# Fitting a nanobody to a proline-bearing loop of UbiE

A proline sits in a surface loop of the target, presenting a rigid, nonpolar ring with a glycine on its far side and charged residues nearby. The target is the ubiquinone/menaquinone biosynthesis C-methylase UbiE from Thermomonosporaceae, possibly just one domain of it, and the binder is a nanobody of 116 residues. All structures here are computer models, and all binding outcomes are predictions drawn from them, not measurements.

Target sequence: MTAKATYTHGHHESVLSAHQWRTVENSAAYLIEHLRPGLSVLDVGCGPGTITAGFAGRVAPGRVVAADSAEAVLEEARRNTASLDNVEVAVADVHALDFADGAFDIVHAHQVLQHIGDPVHALREMRRVTRPGGLVAVREADFGTMIWYPEPPGMDAWLPVYYRVARGNGGEPDAGRRLVSWARAAGFTDVTASASAWCYATPEEREWWSESWGGRLIRSSVADHAVAGGHATREELQRIYEAWKEWAAAEDGWYSVTHGEIIARV

Starting nanobody: QVQLQESGGGLVQAGGSLRLSCVASGRISDDDFMVWFRQAPGKERKFVAAIKRTNTYYAESVKGRFTISRDNAKNTVHLQMNSLKPEDTAVYYCHSYKLSSGVDYWGKGTQVTVSS

Predicted complex (target, then binder):
């Protein structure tokens, strides 16, 4: 069971905790059949390295580079991968990857392109560092697919607020549906698409998910950006948070978000 | 720069043995991975075996039949190939990389042919 968070919110403790639950099984299942011993992998935007660790085990002794732009996140990635012989942790910017052309068999990103202003350029960089015949693998959320039940009054207002903040910061919350288009614009012609969902239904999952988003709306930079930008008042954000708590307390609560996935061959 | 030279390939009957060697003409550290790959015509290159320090790694298809070893004094890595099967027929490549720098080297390969 895993959750998703966005980098438009900074690296608040709840965001770091969400990244630590991600595994290859729940976040990169679409890629598993392509992970073979001896392949090299670049994991861009690796977060705390939990998905990276799963790649490392599957491609050993192939090298894996866990890359992220945030140094604080990389400290956790180093701890989570310290026992793995084939993992290197590196600072990297997806817009300008400091690796040679064709350096990797597989280049992977999870929940990265939705946060940046030029996802096509990022895909060109990922393409460049992937060997001819290698794979670029990307999975992104699509916030427009978020659905939940029951529907406490006022909870639905959270999405319009988030869209305005995220897009105002240059991100695209509906990235999942755009991945094929972005890959074609980046020069890929061999693209396989799929989709999968995360689901939150157990009491622990509902509580965690409501604090990740509902709590974020009142206590993080998302809250500040929403108020400063005129997208909501503090009172409106508090009401949305209360609606999230009501949903989380419902014994029949259920929430899903679909992610778009591509495997693009160079 | 490092150059890798494979030797020891040839024609052998199924059930036979061969010993491949890879000599490095340059600075190779115990902390570098030394890897054997193989490639049949028209197929992708596949991992066979690797060594780093004292840790060894084997593809499932060769486990128990192949043994990788290192002779640091001669800057050489060996692949002992026993109980050879026709599906082991391929060009065998020696490969080295430094984890910390990402720099890698490939040999030119040596042909192994296993007749049935």
């Amino acid at each position: 069971m895993t959750a998703k968070a966005t980098y438009t919110h900074g690296h608040h403790e709840s965001v770091l905790s969400a990244h630590q639950w991600r595994t290859v099984e729940n976040s990169a299942a679409y890629l598993i059949e392509h992970l073979r011993p001896g392949l090299s992998v670049l994991d861009v935007g690796c977060g705390p390295g939990t998905i990276t660790a799963g790649f490392a085990g599957r491609v050993a002794p192939g090298r894996v580079v866990a890359a992220d732009s945030a140094e604080a996140v990389l400290e956790e990635a180093r701890r989570n991968t310290a026992s793995l012989d084939n993992v290197e942790v590196a600072v990297a910017d997806v817009h300008a990857l400091d690796f040679a052309d064709g350096a990797f068999d597989i280049v992977h990103a999870h929940q990265v392109l939705q946060h940046i202003g030029d996802p096509v350029h990022a895909l060109r960089e990922m393409r460049r560092v992937t060997r001819p015949g290698g794979l670029v693998a990307v999975r992104e959320a699509d916030f427009g697919t978020m659905i939940w039940y029951p529907e406490p009054p006022g909870m639905d207002a959270w999405l319009p607020v988030y869209y305005r903040v995220a897009r105002g910061n240059g991100g695209e919350p509906d990235a999942g549906r755009r991945l094929v288009s972005w890959a074609r614009a980046a020069g890929f012609t061999d693209v396989t698409a799929s989709a999968s969902a995360w689901c939150y239904a157990t009491p622990e999952e509902r509580e965690w998910w409501s604090e990740s988003w509902g709590g974020r709306l009142i206590r993080s930079s998302v809250a500040d950006h929403a108020v400063a930008g005129g997208h909501a008042t503090r009172e409106e954000l508090q009401r949305i948070y209360e609606a999230w708590k009501e949903w989380a307390a419902a014994e029949d609560g259920w929430y899903s978000v679909t992610h778009g996935e591509i495997i693009a061959r160079v | 720069q490092v150059q890798l030279q494979e030797s020891g390939g040839g024609l052998v009957q199924a059930g036979g043995s061969l010993r491949l060697s890879c000599v490095a003409s340059g600075r190779i550290s115990d902390d570098d991975f030394m890897v054997w790959f193989r490639q049949a015509p028209g197929k992708e290159r596949k991992f066979v075996a690797a060594i780093k320090r004292t840790n060894t790694y084997y593809a499932e298809s060769v486990k128990g039949r192949f043994t990788i070893s290192r002779d640091n004094a001669k800057n050489t890595v060996h692949l002992q190939m026993n109980s050879l099967k026709p599906e082991d027929t391929a060009v065998y490549y020696c490969h080295s990389y430094k984890l910390s720098s990402g720099v890698d080297y490939w040999g030119k390969g040596t042909q192994v042919t296993v007749s049935s």

Residues are numbered sequentially along each chain, without an antibody numbering scheme. The proline is the target's Pro61, and in the starting model it is surrounded by the binder's Phe33, Phe47, Ala50 and Tyr57. The binder's CDR2 loop reaches the target's Asp85, while CDR3 lies against the target's Arg63 and the stretch from Asn86 to Glu88. From the binder's framework, Phe37 and Phe47 touch the target's Gly38, and Glu44 forms a salt bridge with the target's Arg36.

Each variant carries one swap in the nanobody and is compared with the parent, meaning the best design so far.

## 1. Valine in place of Leu99

The first variant puts valine in place of Leu99, and the predicted outcome is a decline in binding. In the parent, this CDR3 leucine packs against the target's Arg63, Asn86, Val87 and Glu88. Valine is also nonpolar, but it is shorter and branches closer to the backbone, so it may not span the same surface. The variant yields no reliable model of the complex to confirm this, and Leu99 stays.

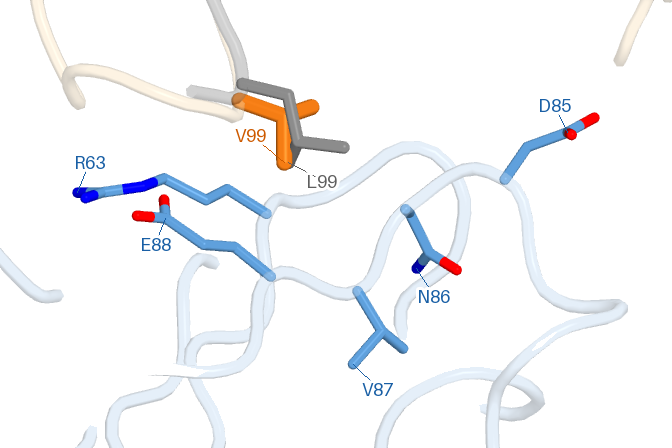
Valine in place of Leu99 near the target's Arg63 and Asp85 to Glu88, with the old side chain in gray, the new one in orange and target residues in blue. The close-ups each come from a single predicted structure, whose polar contacts are dashed; only those that persist from model to model count as bonds in the text.

## 2. Phenylalanine in place of Tyr57

Phenylalanine in place of Tyr57 likely disfavors complex formation. The CDR2 tyrosine does double duty, resting on the target's Pro61 and hydrogen bonding to its Asp85. Phenylalanine keeps the ring but lacks the hydroxyl. Although the variant's placement is uncertain, the result suggests that a ring alone is not enough here, and the parent keeps its tyrosine.

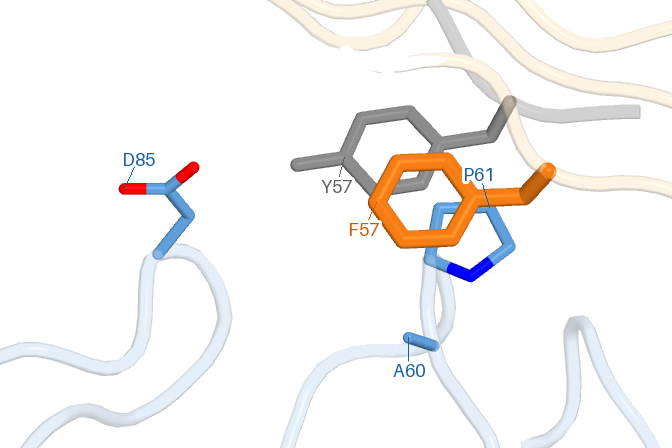
Phenylalanine in place of Tyr57, beside the target's Ala60, Pro61 and Asp85.

## 3. Leucine in place of Ser101

Leucine in place of Ser101 leaves the binder's predicted hold on the target looser than the parent's. This CDR3 serine only grazes the target's Glu88, and the leucine variant settles into no dependable binding position. With so little contact to lose, the interface does not explain the decline. The swap is dropped.

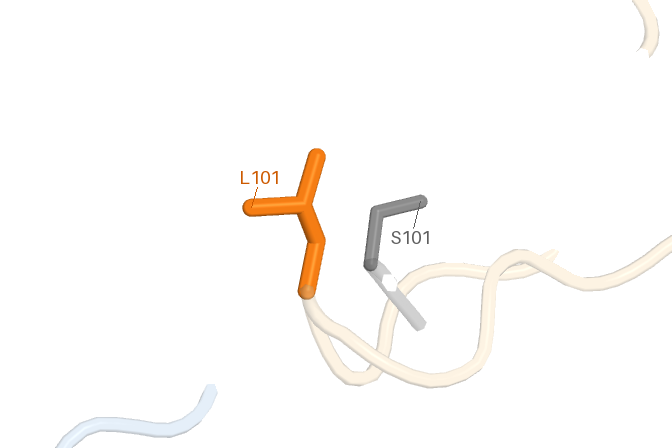
Leucine in place of Ser101, with no target residue close enough to be drawn.

## 4. Methionine in place of Phe33

Against the parent, methionine in place of Phe33 is predicted to make a far better binder. The CDR1 phenylalanine lies against the target's Pro61, Asp85 and Asn86. Methionine keeps only the contact with Pro61, while the binder's Tyr97 gains packing against the target's Gly62.

A slender, flexible side chain may cover the proline without crowding its polar neighbors, letting nearby binder residues settle more closely. A residue can therefore touch less of the target and still fit it better. This variant becomes the parent.

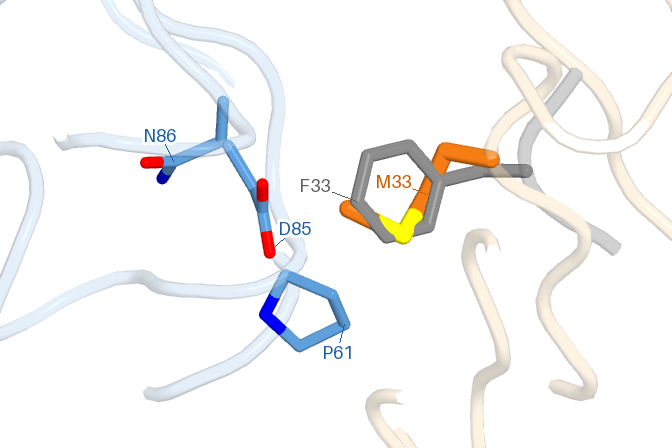
Methionine in place of Phe33, with the target's Pro61, Asp85 and Asn86.

## 5. Tryptophan in place of Tyr97

With tryptophan in place of Tyr97, the binder is likely much weaker than the parent. The CDR3 tyrosine hydrogen bonds to the backbone of the target's Pro61 and packs against its Gly62 and Arg63. Tryptophan still touches Arg63 and reaches the target's Asn86, but gives up the hydrogen bond and the glycine contact. The binder's Leu99 also loses its packing on Asn86.

The larger ring seems to take over a neighbor's contact while failing to replace the tyrosine's link to the proline loop. Tyr97 stays.

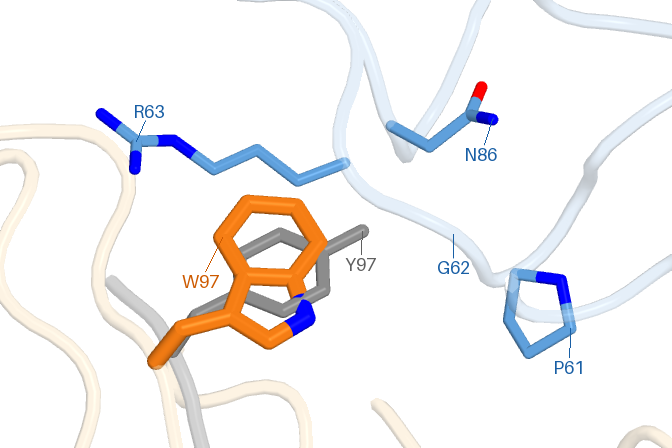
Tryptophan in place of Tyr97, near the target's Pro61, Gly62, Arg63 and Asn86.

## 6. Histidine in place of Tyr57

Consider histidine in place of Tyr57. Relative to the parent, predicted affinity is sharply lowered. The tyrosine now covers the target's Ala60 as well as Pro61, and still bonds to its Asp85. Histidine can donate a hydrogen bond, but its smaller ring has a shorter reach, and no trustworthy complex emerges.

Taken with the phenylalanine variant, this suggests that the position needs both an aromatic face and a polar tip at tyrosine's distance. The parent is unchanged.

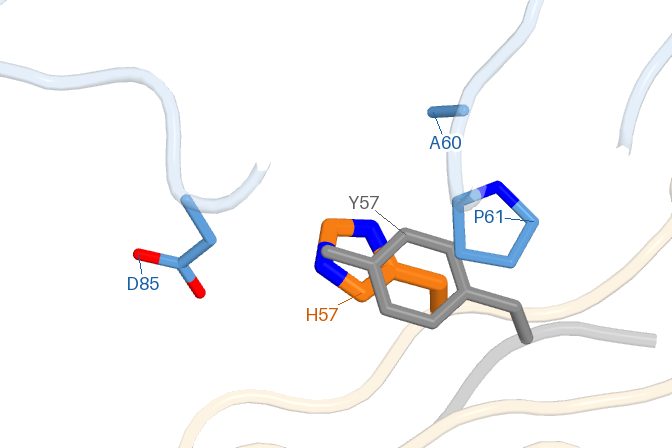
Histidine in place of Tyr57, alongside the target's Ala60, Pro61 and Asp85.

## 7. Isoleucine in place of Ser100

This variant has isoleucine in place of Ser100, and the predicted outcome is a steep decline. Both side chains merely brush the target's Glu88, so the added nonpolar bulk gains no real contact. Meanwhile the binder's Tyr97 loses its packing against the target's Gly62. A small shift in CDR3 may be responsible, though the contacts hardly account for so large a drop. The serine is kept.

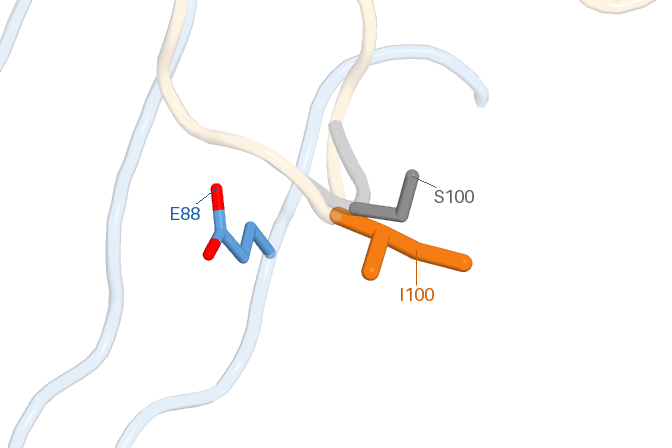
Isoleucine in place of Ser100, next to the target's Glu88.

## 8. Aspartate in place of Leu99

Aspartate in place of Leu99 is expected to disfavor complex formation strongly. In the parent, leucine lies along the target's Asn86, Val87 and Glu88. The variant cannot be positioned with confidence, but chemistry offers a plausible reason: aspartate shrinks the packing surface and brings a negative charge close to the target's acidic Glu88. Leucine remains.

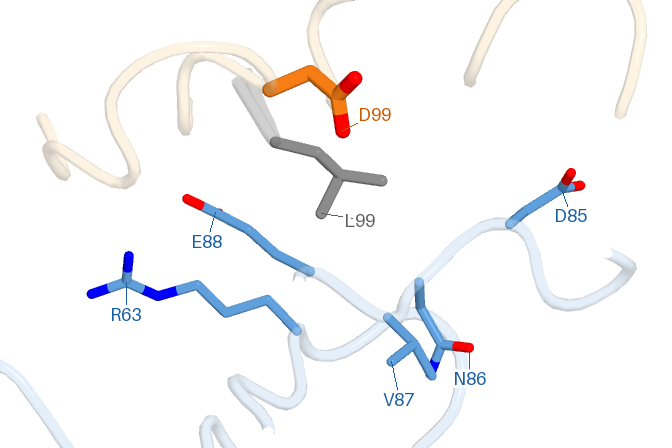
Aspartate in place of Leu99, with the target's Arg63 and Asp85 to Glu88.

## 9. Lysine in place of Asn55

Lysine in place of Asn55 leaves the modeled hold on the target tighter. The CDR2 asparagine makes a neutral hydrogen bond to the target's Asp85, whereas lysine forms a salt bridge with it. The binder's Lys52 stops packing against that aspartate but keeps its hydrogen bond to the aspartate's backbone.

Pairing the carboxylate with a positive charge apparently outweighs the lost packing. This variant is the new parent, carrying Met33 and Lys55.

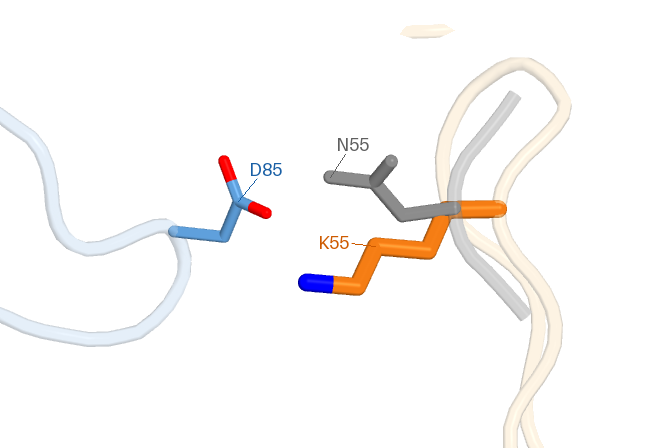
Lysine in place of Asn55, beside the target's Asp85.

## 10. Tryptophan in place of Met33

Against the parent, tryptophan in place of Met33 is predicted to make a far poorer binder. Methionine rests on the target's Pro61, while the tryptophan variant has no well-defined binding arrangement. Both aromatic residues tried here fare worse than methionine, which suggests that the space beside the proline suits a narrow, adaptable chain better than a broad ring. Met33 is retained.

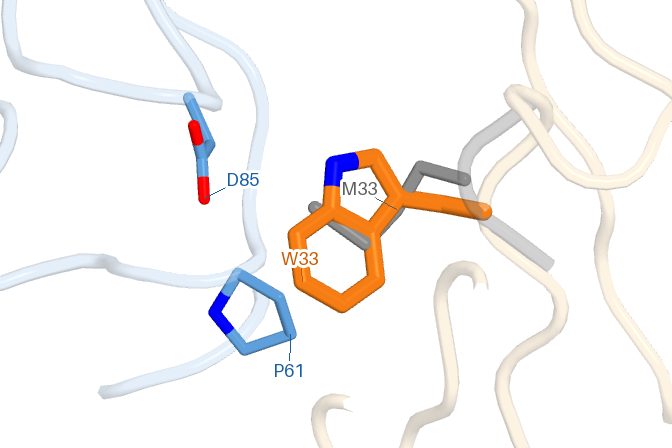
Tryptophan in place of Met33, near the target's Pro61 and Asp85.

## 11. Tyrosine in place of Ala50

With tyrosine in place of Ala50, binding is likely much looser than in the parent. This CDR2 alanine already touches the target's Pro61 with nothing more than a methyl group. A tyrosine probably finds no room among the other binder residues around the proline, although the model is too uncertain to establish a clash. Alanine stays.

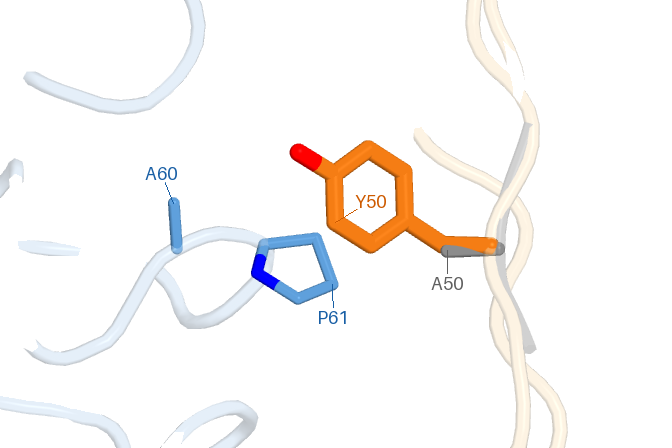
Tyrosine in place of Ala50, laid onto the parent's pose near the target's Ala60 and Pro61.

## 12. Aspartate in place of Leu99

Consider aspartate in place of Leu99 again, this time in the parent that carries Lys55. Predicted affinity is greatly lowered. As before, leucine packs along the target's Asn86, Val87 and Glu88, and the aspartate version produces no convincing complex. The salt bridge gained in CDR2 does not appear to offset a short, acidic side chain here, so the swap is set aside.

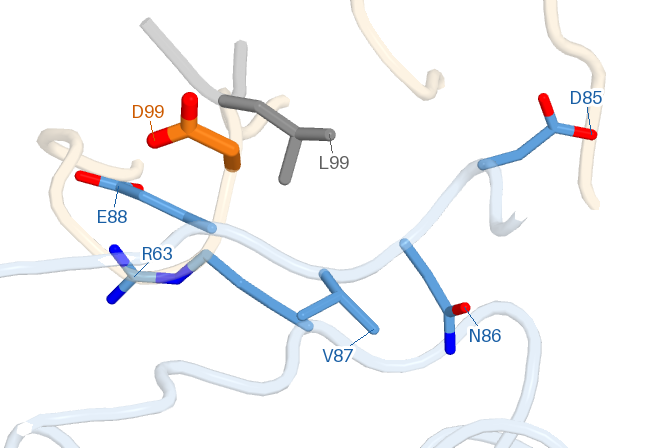
Aspartate in place of Leu99, overlaid on the parent's pose with the target's Arg63 and Asp85 to Glu88.

## 13. Isoleucine in place of Lys52

The swap here is isoleucine in place of Lys52, and the predicted outcome is a large decline. The CDR2 lysine hydrogen bonds to the backbone of the target's Asp85. Isoleucine's side chain can make no such bond, and it removes a positive charge beside an acidic residue. Either loss could matter, and the variant's placement is too doubtful to say more. Lys52 is kept.

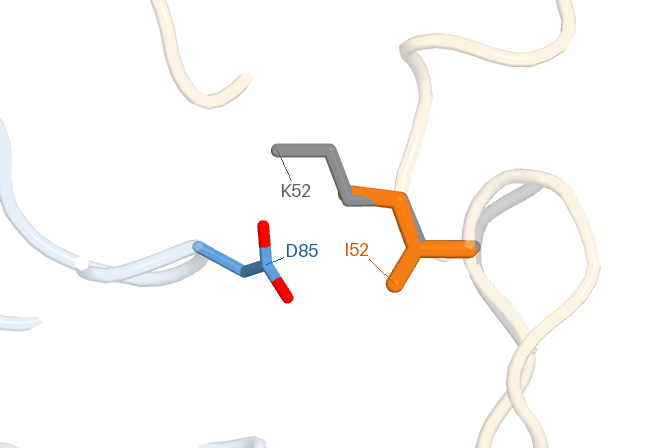
Isoleucine in place of Lys52, set onto the parent's pose beside the target's Asp85.

## 14. Phenylalanine in place of Tyr97

Phenylalanine in place of Tyr97 likely disfavors complex formation by a wide margin, and no reliable binding position is found. Its ring could in principle still cover the target's Gly62 and Arg63, but it has no hydroxyl to offer the backbone of the target's Pro61. Since tryptophan also forfeits that bond and fares badly, the bond is probably an important anchor. The tyrosine remains.

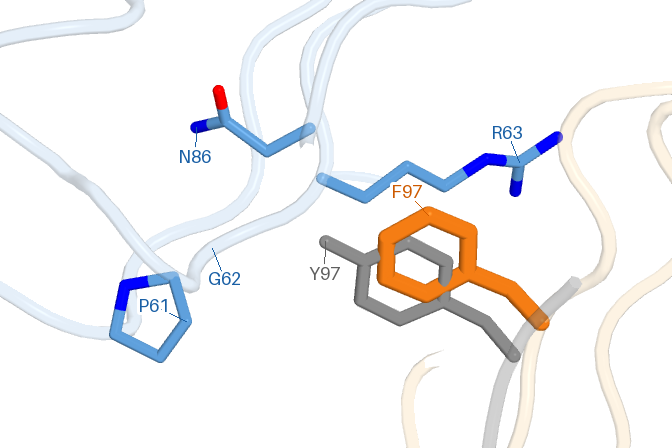
Phenylalanine in place of Tyr97, with the target's Pro61, Gly62, Arg63 and Asn86.

## 15. Arginine in place of Leu99

Arginine in place of Leu99 leaves the predicted hold on the target looser. The long side chain hydrogen bonds to the backbone of the target's Thr81, Ala82, Leu84 and Val87, and packs against Ala82. The binder's Lys52 regains packing on the target's Asp85, and the binder's Tyr97 adds a bond to the backbone of the target's Gly62 and packing on its Asn86.

What disappears is leucine's packing along the target's Asn86 to Glu88. The new bonds may not repay that loss, or the cost of stripping water from a charged group and fixing a flexible chain. More contacts need not mean a better design, and Leu99 stays.

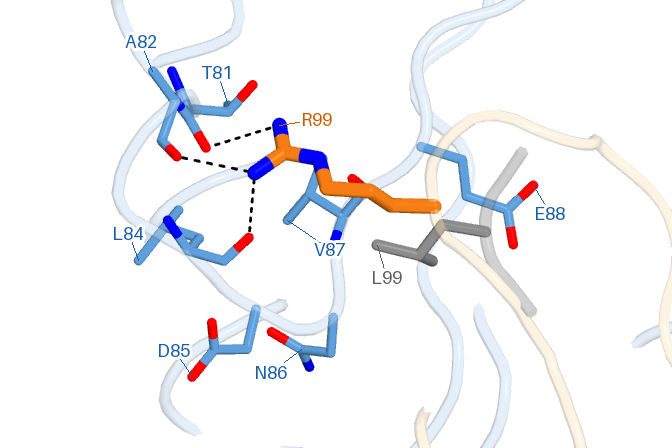
Arginine in place of Leu99, among the target's Thr81, Ala82 and Leu84 to Glu88.

## 16. Tyrosine in place of Ser100

Against the parent, tyrosine in place of Ser100 is predicted to make a better binder. The serine has no steady contact with the target. Tyrosine packs against the target's Glu88, bonds to it through the binder's own backbone, and hydrogen bonds to the backbone of the target's Val89.

Isoleucine gains nothing at this position, so size alone is an unlikely explanation. A long, flat side chain with a polar tip seems better able to lie along this target strand. The swap is carried forward.

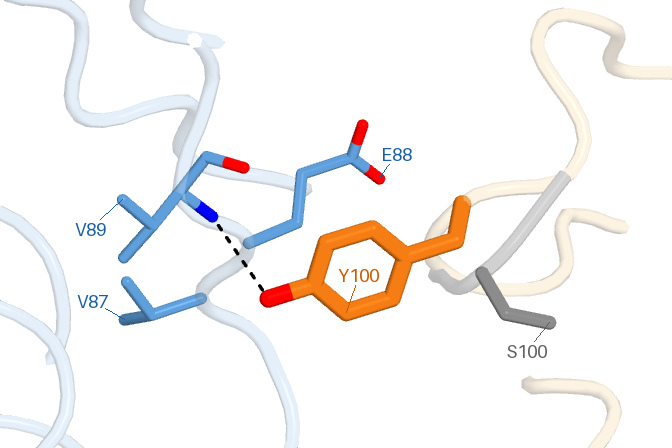
Tyrosine in place of Ser100, along the target's Val87, Glu88 and Val89.

## The final design

The best design combines methionine in place of Phe33, lysine in place of Asn55 and tyrosine in place of Ser100. It is predicted to bind far better than the starting nanobody, and its interface is modeled with confidence.

Final nanobody: QVQLQESGGGLVQAGGSLRLSCVASGRISDDDMMVWFRQAPGKERKFVAAIKRTKTYYAESVKGRFTISRDNAKNTVHLQMNSLKPEDTAVYYCHSYKLYSGVDYWGKGTQVTVSS

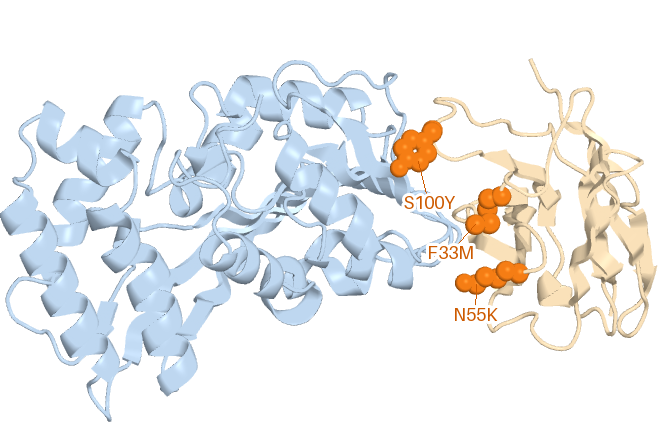
The whole final complex, with the target in pale blue, the binder in pale orange and the side chains that differ from the start as orange spheres.

## What this target wants from a binder

Around the target's Pro61, the predictions favor close packing without crowding: flexible methionine at binder position 33 and small alanine at 50, avoiding large rings at either. They favor tyrosine at 57 and 97, where the ring packs on the proline loop and the hydroxyl can bond to the target's Asp85 or the backbone of its Pro61, respectively. The other aromatic residues tried are poor substitutes.

At the target's Asp85, they favor lysines at binder positions 52 and 55, one bonding to the backbone and the other pairing with the charge. Along the target's Asn86 to Val89, they favor leucine at binder position 99 and tyrosine at 100. Shorter or charged residues at 99 are disfavored, as are isoleucine at 52 or 100 and leucine at 101.

The binder's Phe37, Glu44 and Phe47 complete the modeled interface against the target's Arg36 to Gly38, though no variant tests them. Overall, the predictions favor side chains that fit the available space and bring a polar group to a specific partner, over added bulk or a longer list of contacts.